# Changing a nanobody against a MoaD/ThiS family protein

A histidine stands just before the closing pair of glycines in this target, a MoaD/ThiS family protein from Candidatus Methanosuratincola sp. The binding site runs from that tail across a largely hydrophobic strand surface bordered by charged residues.

Target: MKVRVTYMAVLRGVSEIPEREIEFNGSTLGDLVEFLRATEPAALKSRMFDESSRMRADIVVFINDADSMLTGGMAAPLKDGDEVVFLPSVHGG

Starting nanobody: QVQLVESGGGLVQAGGSLRLSCAASGSLFNVPAMGWYRQAPGKQRELVAAIIKGRILYYADSVKGRFTLSRDNAKNTVYLQMNSLKPEDTAVYYCNVDIDTEYWGQGTQVTVSS

Co-folded model of the target and the binder:
């Protein structure tokens, strides 16, 4: 499936292409996050994932303008053409 | 290229209200995001409220239902209406574009007395 991924704040600053289409095998936010963990550059991954390779707890994810926690968190369903926005809510710099 | 000026802070009693303003010197058209951070002494700056891609509204859980973010494109101004203020809201408030934290102004101090 294809979705549009947007990185905001510190993630935007360490991303060469902070908004692009991502094609991956899967159907949930968790599937997308696993794909990004496997494929994104080290600079982005170090700011997006913790030492246990889990997405950092202060990152808020929006799916089509809605907080993903309202639609299932990592189990939240995705559809072709969805927009997924990653927003860190704490500034460390 | 957008330059931002924060204003509207002050001292207020708990339960009171303040309205913060963030005036932009350039167009807010097509900015990826804008909003407010706050920093209390000894704490990290946290995102309080933001308008993302011109339409997605974010509020921190600690302020939901009490704070309202709005934008007036004709005036190139973003507002943070803060109601039912608590001592825990005491902080320096910073406006930022693109939620990029490399470029900070002086901020505006909000102090809520008990």
């Amino acid at each position: 499936m294809k979705v549009r991924v947007t990185y905001m704040a510190v993630l935007r600053g360490v991303s060469e292409i902070p908004e692009r289409e991502i094609e991956f095998n899967g159907s949930t936010l968790g599937d997308l996050v696993e794909f990004l963990r496997a494929t994104e550059p080290a600079a982005l991954k170090s700011r997006m994932f913790d030492e246990s390779s889990r997405m950092r707890a202060d990152i808020v994810v929006f799916i089509n303008d809605a907080d993903s926690m309202l639609t299932g968190g990592m189990a939240a369903p995705l559809k072709d053409g969805d927009e997924v926005v990653f927003l860190p809510s704490v500034h460390g710099g | 290229q957008v330059q931002l000026v924060e204003s509207g802070g002050g001292l207020v009693q708990a339960g009171g209200s303040l309205r913060l303003s963030c005036a932009a010197s350039g167009s807010l058209f097509n900015v990826p995001a804008m909003g407010w951070y706050r920093q209390a002494p000894g704490k990290q700056r946290e995102l309080v409220a933001a308008i993302i891609k011109g339409r997605i509204l974010y509020y921190a859980d600690s302020v939901k239902g009490r704070f309202t973010l709005s934008r007036d494109n004709a005036k190139n101004t973003v507002y943070l209406q803060m109601n039912s203020l608590k001592p825990e809201d005491t902080a320096v408030y910073y406006c930022n574009v693109d939620i990029d934290t490399e470029y900070w102004g002086q901020g505006t101090q909000v102090t809520v007395s008990s």

Every structure here is a computed prediction, and every outcome is judged from the modelled interface rather than measured. Each design alters the parent sequence, meaning the best nanobody so far. Numbering is sequential along each chain and follows no antibody scheme.

## Design 1: tyrosine in place of Arg55

Q: Nanobody Arg55, in CDR2, lies against target Asp65 and forms salt bridges with it and Glu83. Tyrosine here: keep, cut, or indifferent?

A: Keep; predicted binding improves, and this becomes the parent sequence. Tyr55 rests on Asp65 and hydrogen-bonds to Glu83. A rigid ring with a polar tip may suit this acidic edge better than a flexible charge.

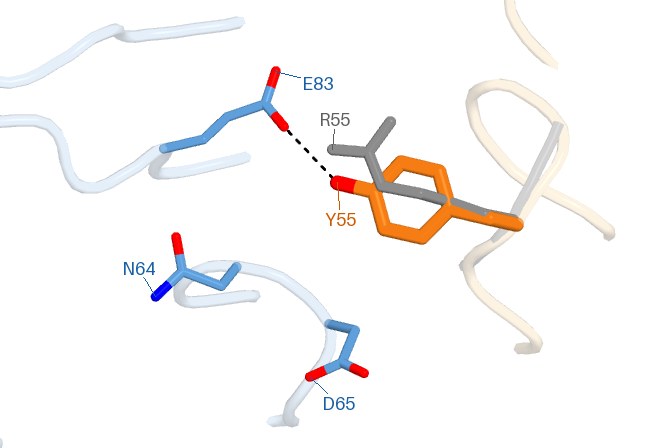
Tyrosine in place of Arg55 near target Asn64, Asp65 and Glu83, with the old side chain gray, the new one orange and target residues blue. Dashes in these pictures mark polar contacts in a single prediction; some don't hold up in repeat predictions, and the text doesn't count them.

## Design 2: arginine in place of Pro32

Q: Pro32, in CDR1, leans on target Arg12. Is arginine a good or bad idea?

A: Bad idea; predicted binding drops sharply, and no reliable pose emerges. Repulsion between the arginines is a plausible cause.

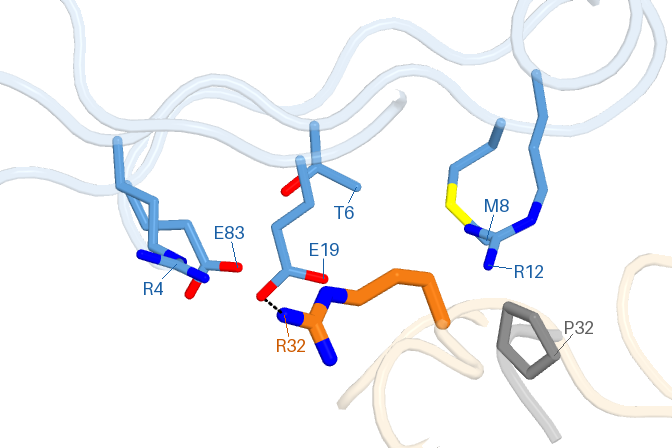
Arginine in place of Pro32, with target Met8, Arg12 and Glu19.

## Design 3: aspartate in place of Tyr55, tyrosine in place of Leu57

Q: Tyr55 contacts target Asp65 and Glu83, while its CDR2 neighbor Leu57 grazes target Phe62. Would this pair of changes bind weaker or stronger?

A: Much weaker, by prediction. Asp55 makes no lasting contact, Tyr57 still only grazes Phe62, and nanobody Asp98 loses its salt bridge to target Arg12. An acid facing acids is suspect, though neither change is isolated.

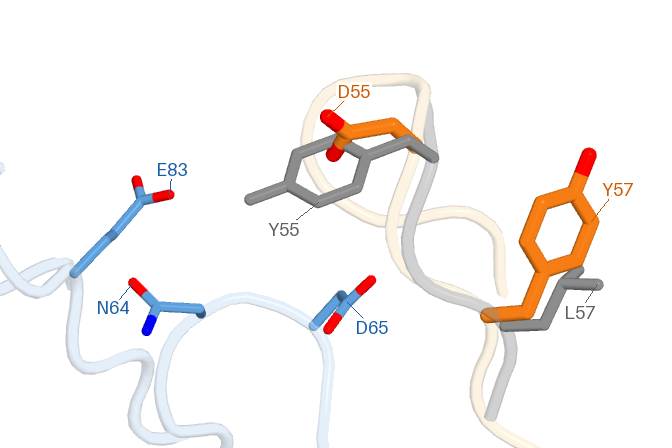
Aspartate in place of Tyr55 and tyrosine in place of Leu57, with target Asn64, Asp65 and Glu83.

## Design 4: lysine in place of Pro32, leucine in place of Lys53

Q: Pro32 touches target Arg12, and CDR2's Lys53 forms salt bridges with target Glu19 and Glu83. Keep these changes, cut them, or indifferent?

A: Cut; predicted binding is far worse, and the nanobody cannot be placed with confidence. The added charge near Arg12, the removed salt bridges, or both could be responsible.

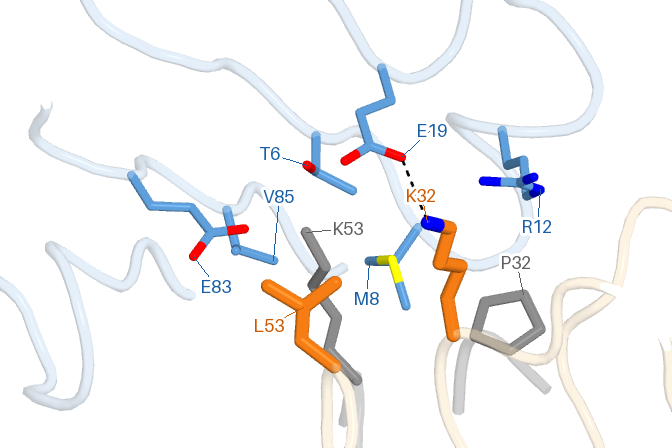
Lysine in place of Pro32 and leucine in place of Lys53, with target Arg12, Glu19 and Glu83.

## Design 5: aspartate in place of Tyr55, glutamate in place of Asp98

Q: Tyr55 contacts target Asp65 and Glu83. CDR3's Asp98 touches target Met8 and Ala9, hydrogen-bonds to the Ala9 backbone and pairs with Arg12. Is changing both a good or bad idea?

A: Neither, really; predicted binding holds steady, and the parent sequence stays. Asp55 disengages and Glu98 keeps only the backbone bond, while nanobody Tyr37 and Glu102 gain contact with target His91. Gains and losses may cancel.

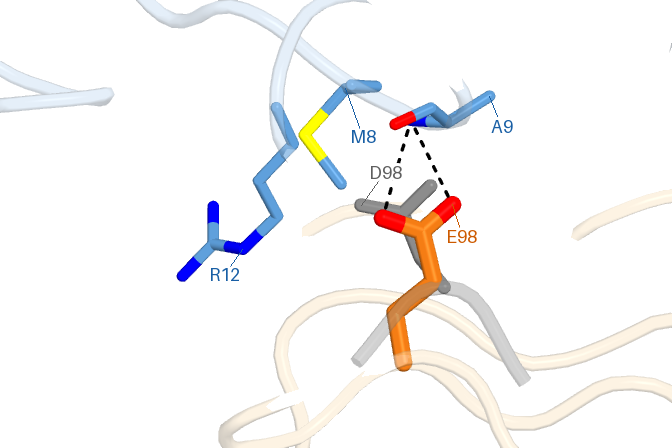
Glutamate in place of Asp98, with target Met8, Ala9 and Arg12.

## Design 6: asparagine in place of Tyr55

Q: Tyr55 spans target Asp65 and Glu83. Would asparagine bind weaker or stronger?

A: Much weaker, the prediction says. Asn55 finds no steady partner, and nanobody Asp98 loses its bridge to target Arg12. Asparagine is neutral, so short reach is a likelier problem than charge.

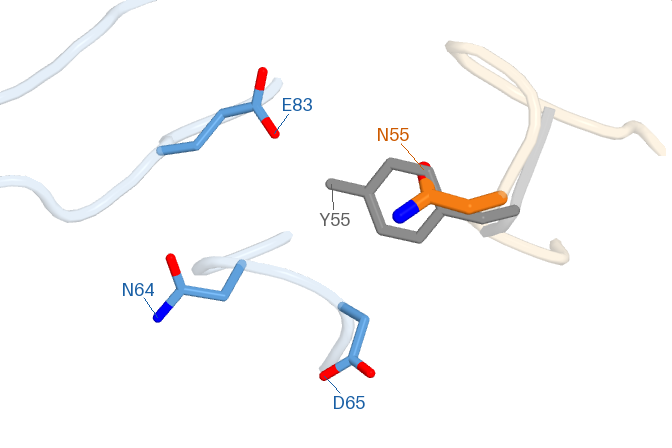
Asparagine in place of Tyr55, with target Asn64, Asp65 and Glu83.

## Design 7: leucine in place of Tyr58

Q: Tyr58, in CDR2, covers target Val60, Phe62 and Leu87. Leucine here: keep, cut, or indifferent?

A: Cut; predicted binding worsens greatly, with no dependable pose. This hydrophobic patch probably favors a broad aromatic ring.

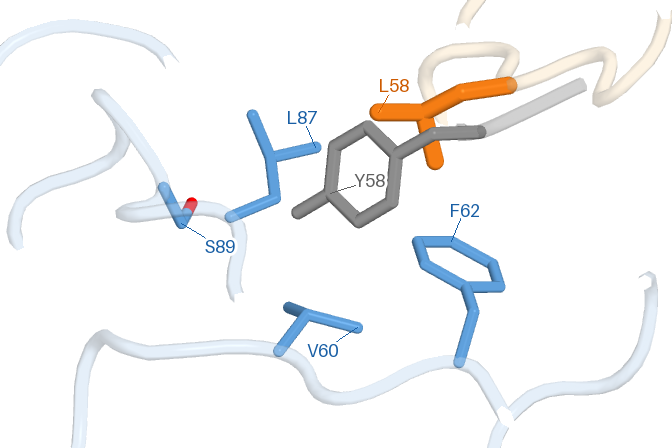
Leucine in place of Tyr58, with target Val60, Phe62 and Leu87.

## Design 8: valine in place of Ile52, glutamate in place of Asp98

Q: CDR2's Ile52 sits against target Met8 and Leu87, while Asp98 engages target Met8, Ala9 and Arg12. Are these changes a good or bad idea?

A: Good idea; predicted affinity rises, and both enter the parent sequence. Val52 touches only Met8, and Glu98 keeps the Ala9 backbone bond. Nanobody Tyr37 reaches target His91, Tyr55 reaches target Asn64, and Ile56 trades target Asp65 for Val85. CDR2 may settle better, but neither change alone can be credited.

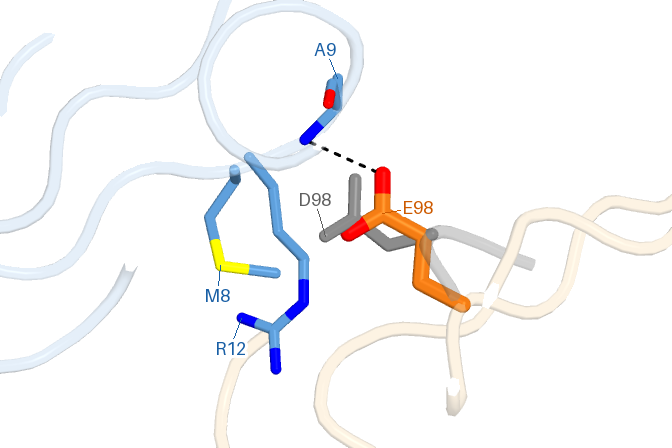
Glutamate in place of Asp98, with target Met8, Ala9 and Arg12.

## Design 9: serine in place of Ala33

Q: Ala33, in CDR1, just brushes target Met8. Would serine bind weaker or stronger?

A: Stronger, by prediction, so Ser33 joins the parent sequence. It too only brushes Met8, and the contacts do not explain the gain.

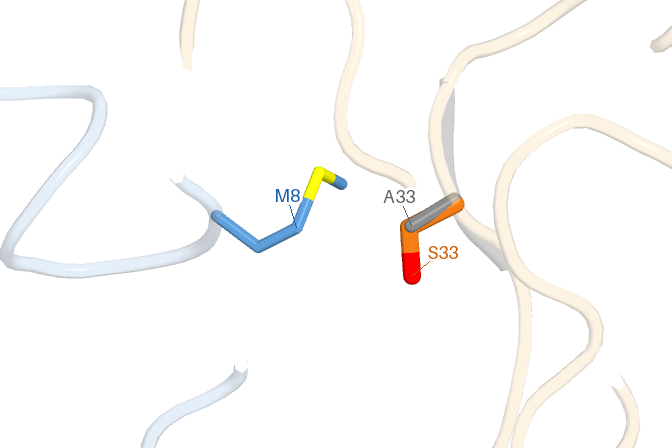
Serine in place of Ala33, with target Met8.

## Design 10: leucine in place of Val52, aspartate in place of Tyr55

Q: Val52 rests on target Met8, and Tyr55 contacts target Asn64, Asp65 and Glu83. Keep these changes, cut them, or indifferent?

A: Cut; predicted binding falls steeply. Leu52 shifts to target Phe62 and Leu87, Asp55 disengages, and nanobody Ile56 slips from target Val85 to Asp65. Either change could be at fault.

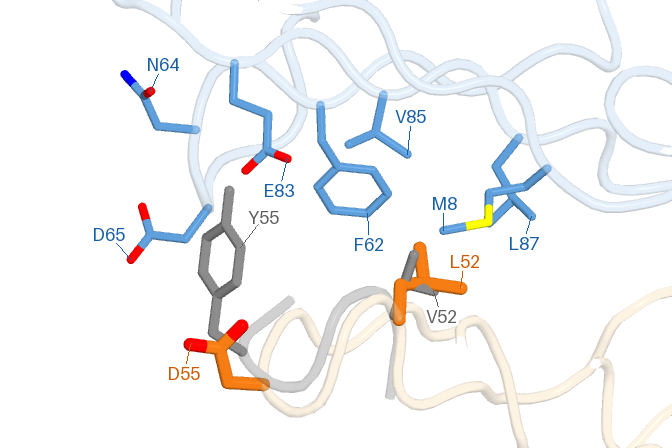
Leucine in place of Val52 and aspartate in place of Tyr55, with target Met8, Phe62, Asp65, Glu83 and Leu87.

## Design 11: histidine in place of Tyr55

Q: Tyr55 lies on target Asn64 and Asp65 and bonds to Glu83. Is histidine a good or bad idea?

A: Bad idea; predicted binding drops. His55 hydrogen-bonds to Asp65 but gives up the packing and the Glu83 bond. Its smaller ring seems only a partial substitute.

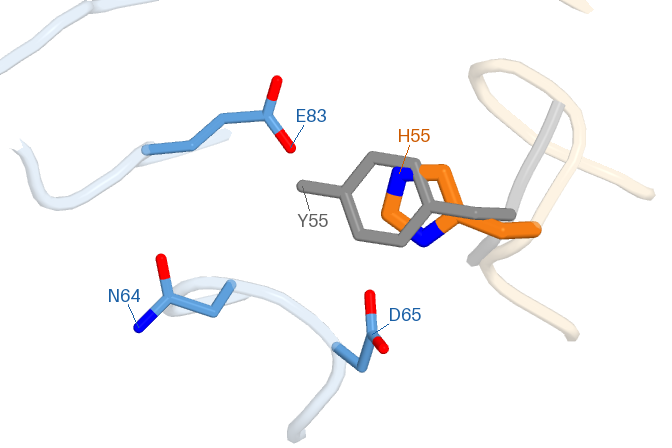
Histidine in place of Tyr55, with target Asn64, Asp65 and Glu83.

## Design 12: valine in place of Tyr55

Q: With Tyr55 touching target Asn64, Asp65 and Glu83, would valine bind weaker or stronger?

A: Far weaker, in the model. Val55 holds no consistent contact, probably because it is short and cannot hydrogen-bond through its side chain.

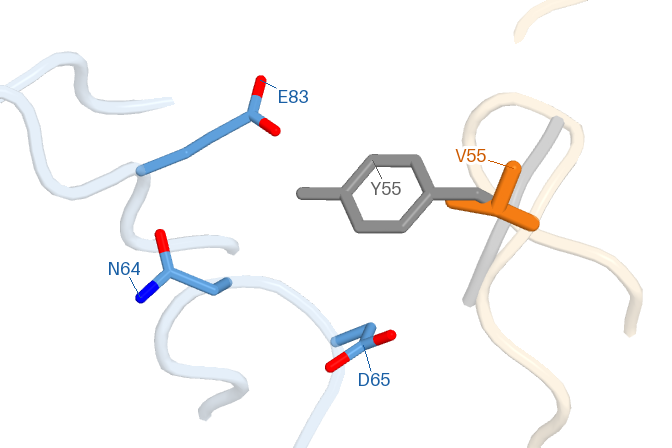
Valine in place of Tyr55, with target Asn64, Asp65 and Glu83.

## Design 13: isoleucine in place of Tyr58

Q: Tyr58 lies across target Val60, Phe62 and Leu87. Isoleucine here: keep, cut, or indifferent?

A: Cut; predicted binding is much worse. Ile58 touches the same residues, but nanobody Pro32 leaves target Arg12 and nanobody Leu47 leaves target Leu87. The ring may help position the whole binder.

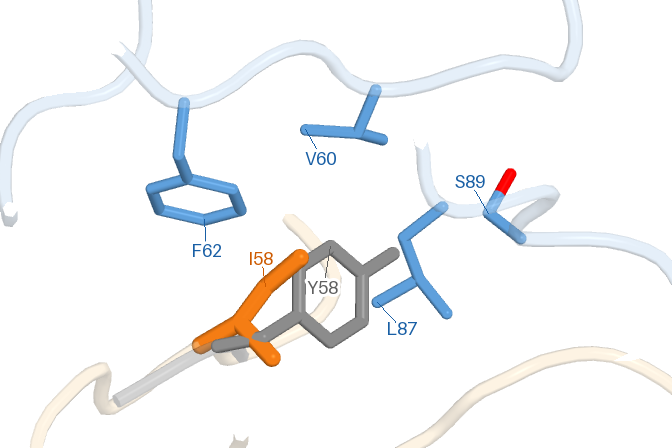
Isoleucine in place of Tyr58, with target Val60, Phe62 and Leu87.

## Design 14: leucine in place of Pro32

Q: Pro32 sits against target Arg12. Is leucine a good or bad idea?

A: Neither; predicted binding is about level, and Pro32 stays. Leu32 also rests on Arg12, while nanobody Glu98 stops packing there and Glu102 meets target Ala9. The earlier losses at this position therefore look more like charge than size.

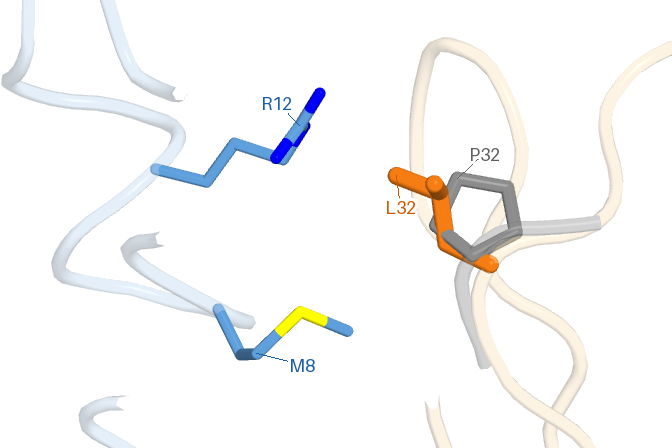
Leucine in place of Pro32, with target Met8 and Arg12.

## Design 15: aspartate in place of Glu98

Q: In the current parent sequence, Glu98 bonds to the target's Ala9 backbone, lies along Arg12 and forms a salt bridge with it. Would aspartate bind weaker or stronger?

A: Much weaker, by prediction. Asp98 only skims Arg12. Aspartate reached both partners in an earlier parent sequence, so the extra methylene seems to matter in this particular arrangement.

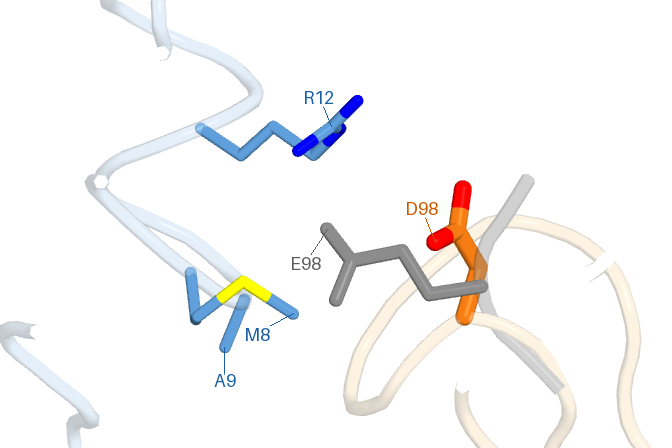
Aspartate in place of Glu98, with target Met8, Ala9 and Arg12.

## Design 16: leucine in place of Tyr58

Q: Tyr58 still covers target Val60, Phe62 and Leu87. Leucine in this parent sequence: keep, cut, or indifferent?

A: Cut; predicted binding is again far worse and the pose uncertain. The intervening gains apparently cannot make up for the ring.

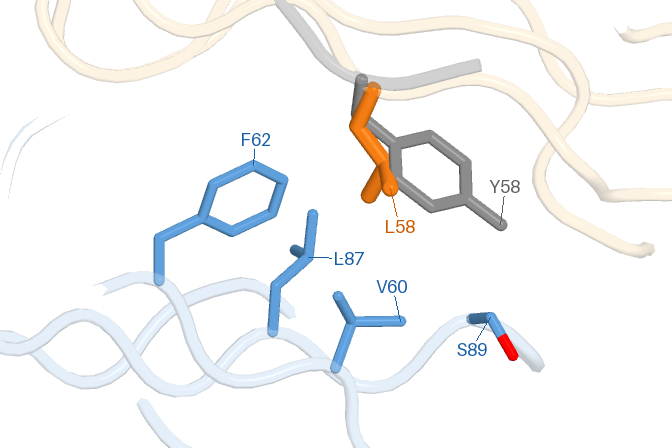
Leucine in place of Tyr58, with target Val60, Phe62 and Leu87.

## Design 17: methionine in place of Val52

Q: Val52 touches target Met8. Is methionine a good or bad idea?

A: Bad idea; predicted binding drops sharply. Met52 adds target Phe62 and Leu87, but nanobody Tyr55 loses target Asn64 and Ile56 moves from target Val85 to Asp65. The extra bulk probably displaces its CDR2 neighbors.

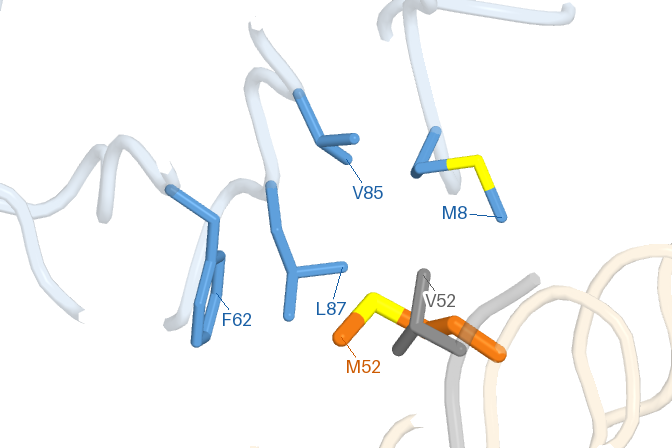
Methionine in place of Val52, with target Met8, Phe62, Val85 and Leu87.

## Design 18: glutamine in place of Val52

Q: With Val52 resting on target Met8, would glutamine bind weaker or stronger?

A: Far weaker, by prediction, and no trustworthy pose results. Glutamine is larger and polar, likely a poor match for these hydrophobic surroundings.

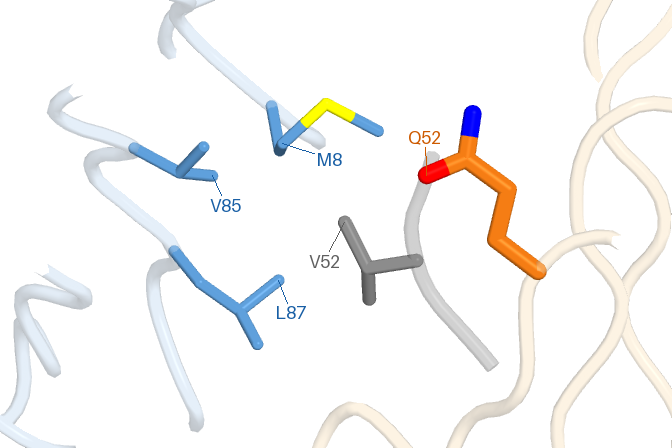
Glutamine in place of Val52, laid onto the parent sequence's pose, with target Met8, Val85 and Leu87.

## What this target wants

The best sequence is design 9, carrying Ser33, Val52, Tyr55 and Glu98. Its modelled interface is confident, and its predicted binding is far better than the starting nanobody's.

Final nanobody: QVQLVESGGGLVQAGGSLRLSCAASGSLFNVPSMGWYRQAPGKQRELVAAIVKGYILYYADSVKGRFTLSRDNAKNTVYLQMNSLKPEDTAVYYCNVEIDTEYWGQGTQVTVSS

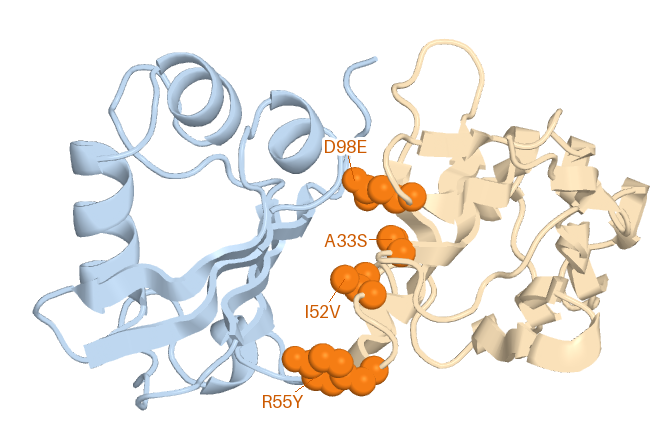
The final complex, with the target pale blue, the nanobody pale orange and side chains that differ from the start as orange spheres.

In CDR2, the predictions favor tyrosine at 58 over target Val60, Phe62 and Leu87, a small hydrophobic residue at 52 against target Met8, and tyrosine at 55, long enough to lie on target Asn64 and Asp65 while bonding to Glu83. Nanobody Ile56 adds packing on target Phe62, Asn64 and Val85. Lys53 pairs with target Glu19 and Glu83 despite the target's nearby Arg4, though it is never changed alone.

Around target Arg12, they favor glutamate at nanobody position 98 and an uncharged residue at 32. Serine at 33 helps for unclear reasons. Nanobody Tyr37, Gln44, Arg45, Leu47, Glu102 and Trp104 hold the target's tail from Leu87 to His91, partly through backbone hydrogen bonds, and remain untested.

The predictions argue against positive charge at nanobody position 32, bulk or polarity at 52, short side chains at 55, aliphatic replacements at 58, and shortening Glu98 in the final sequence.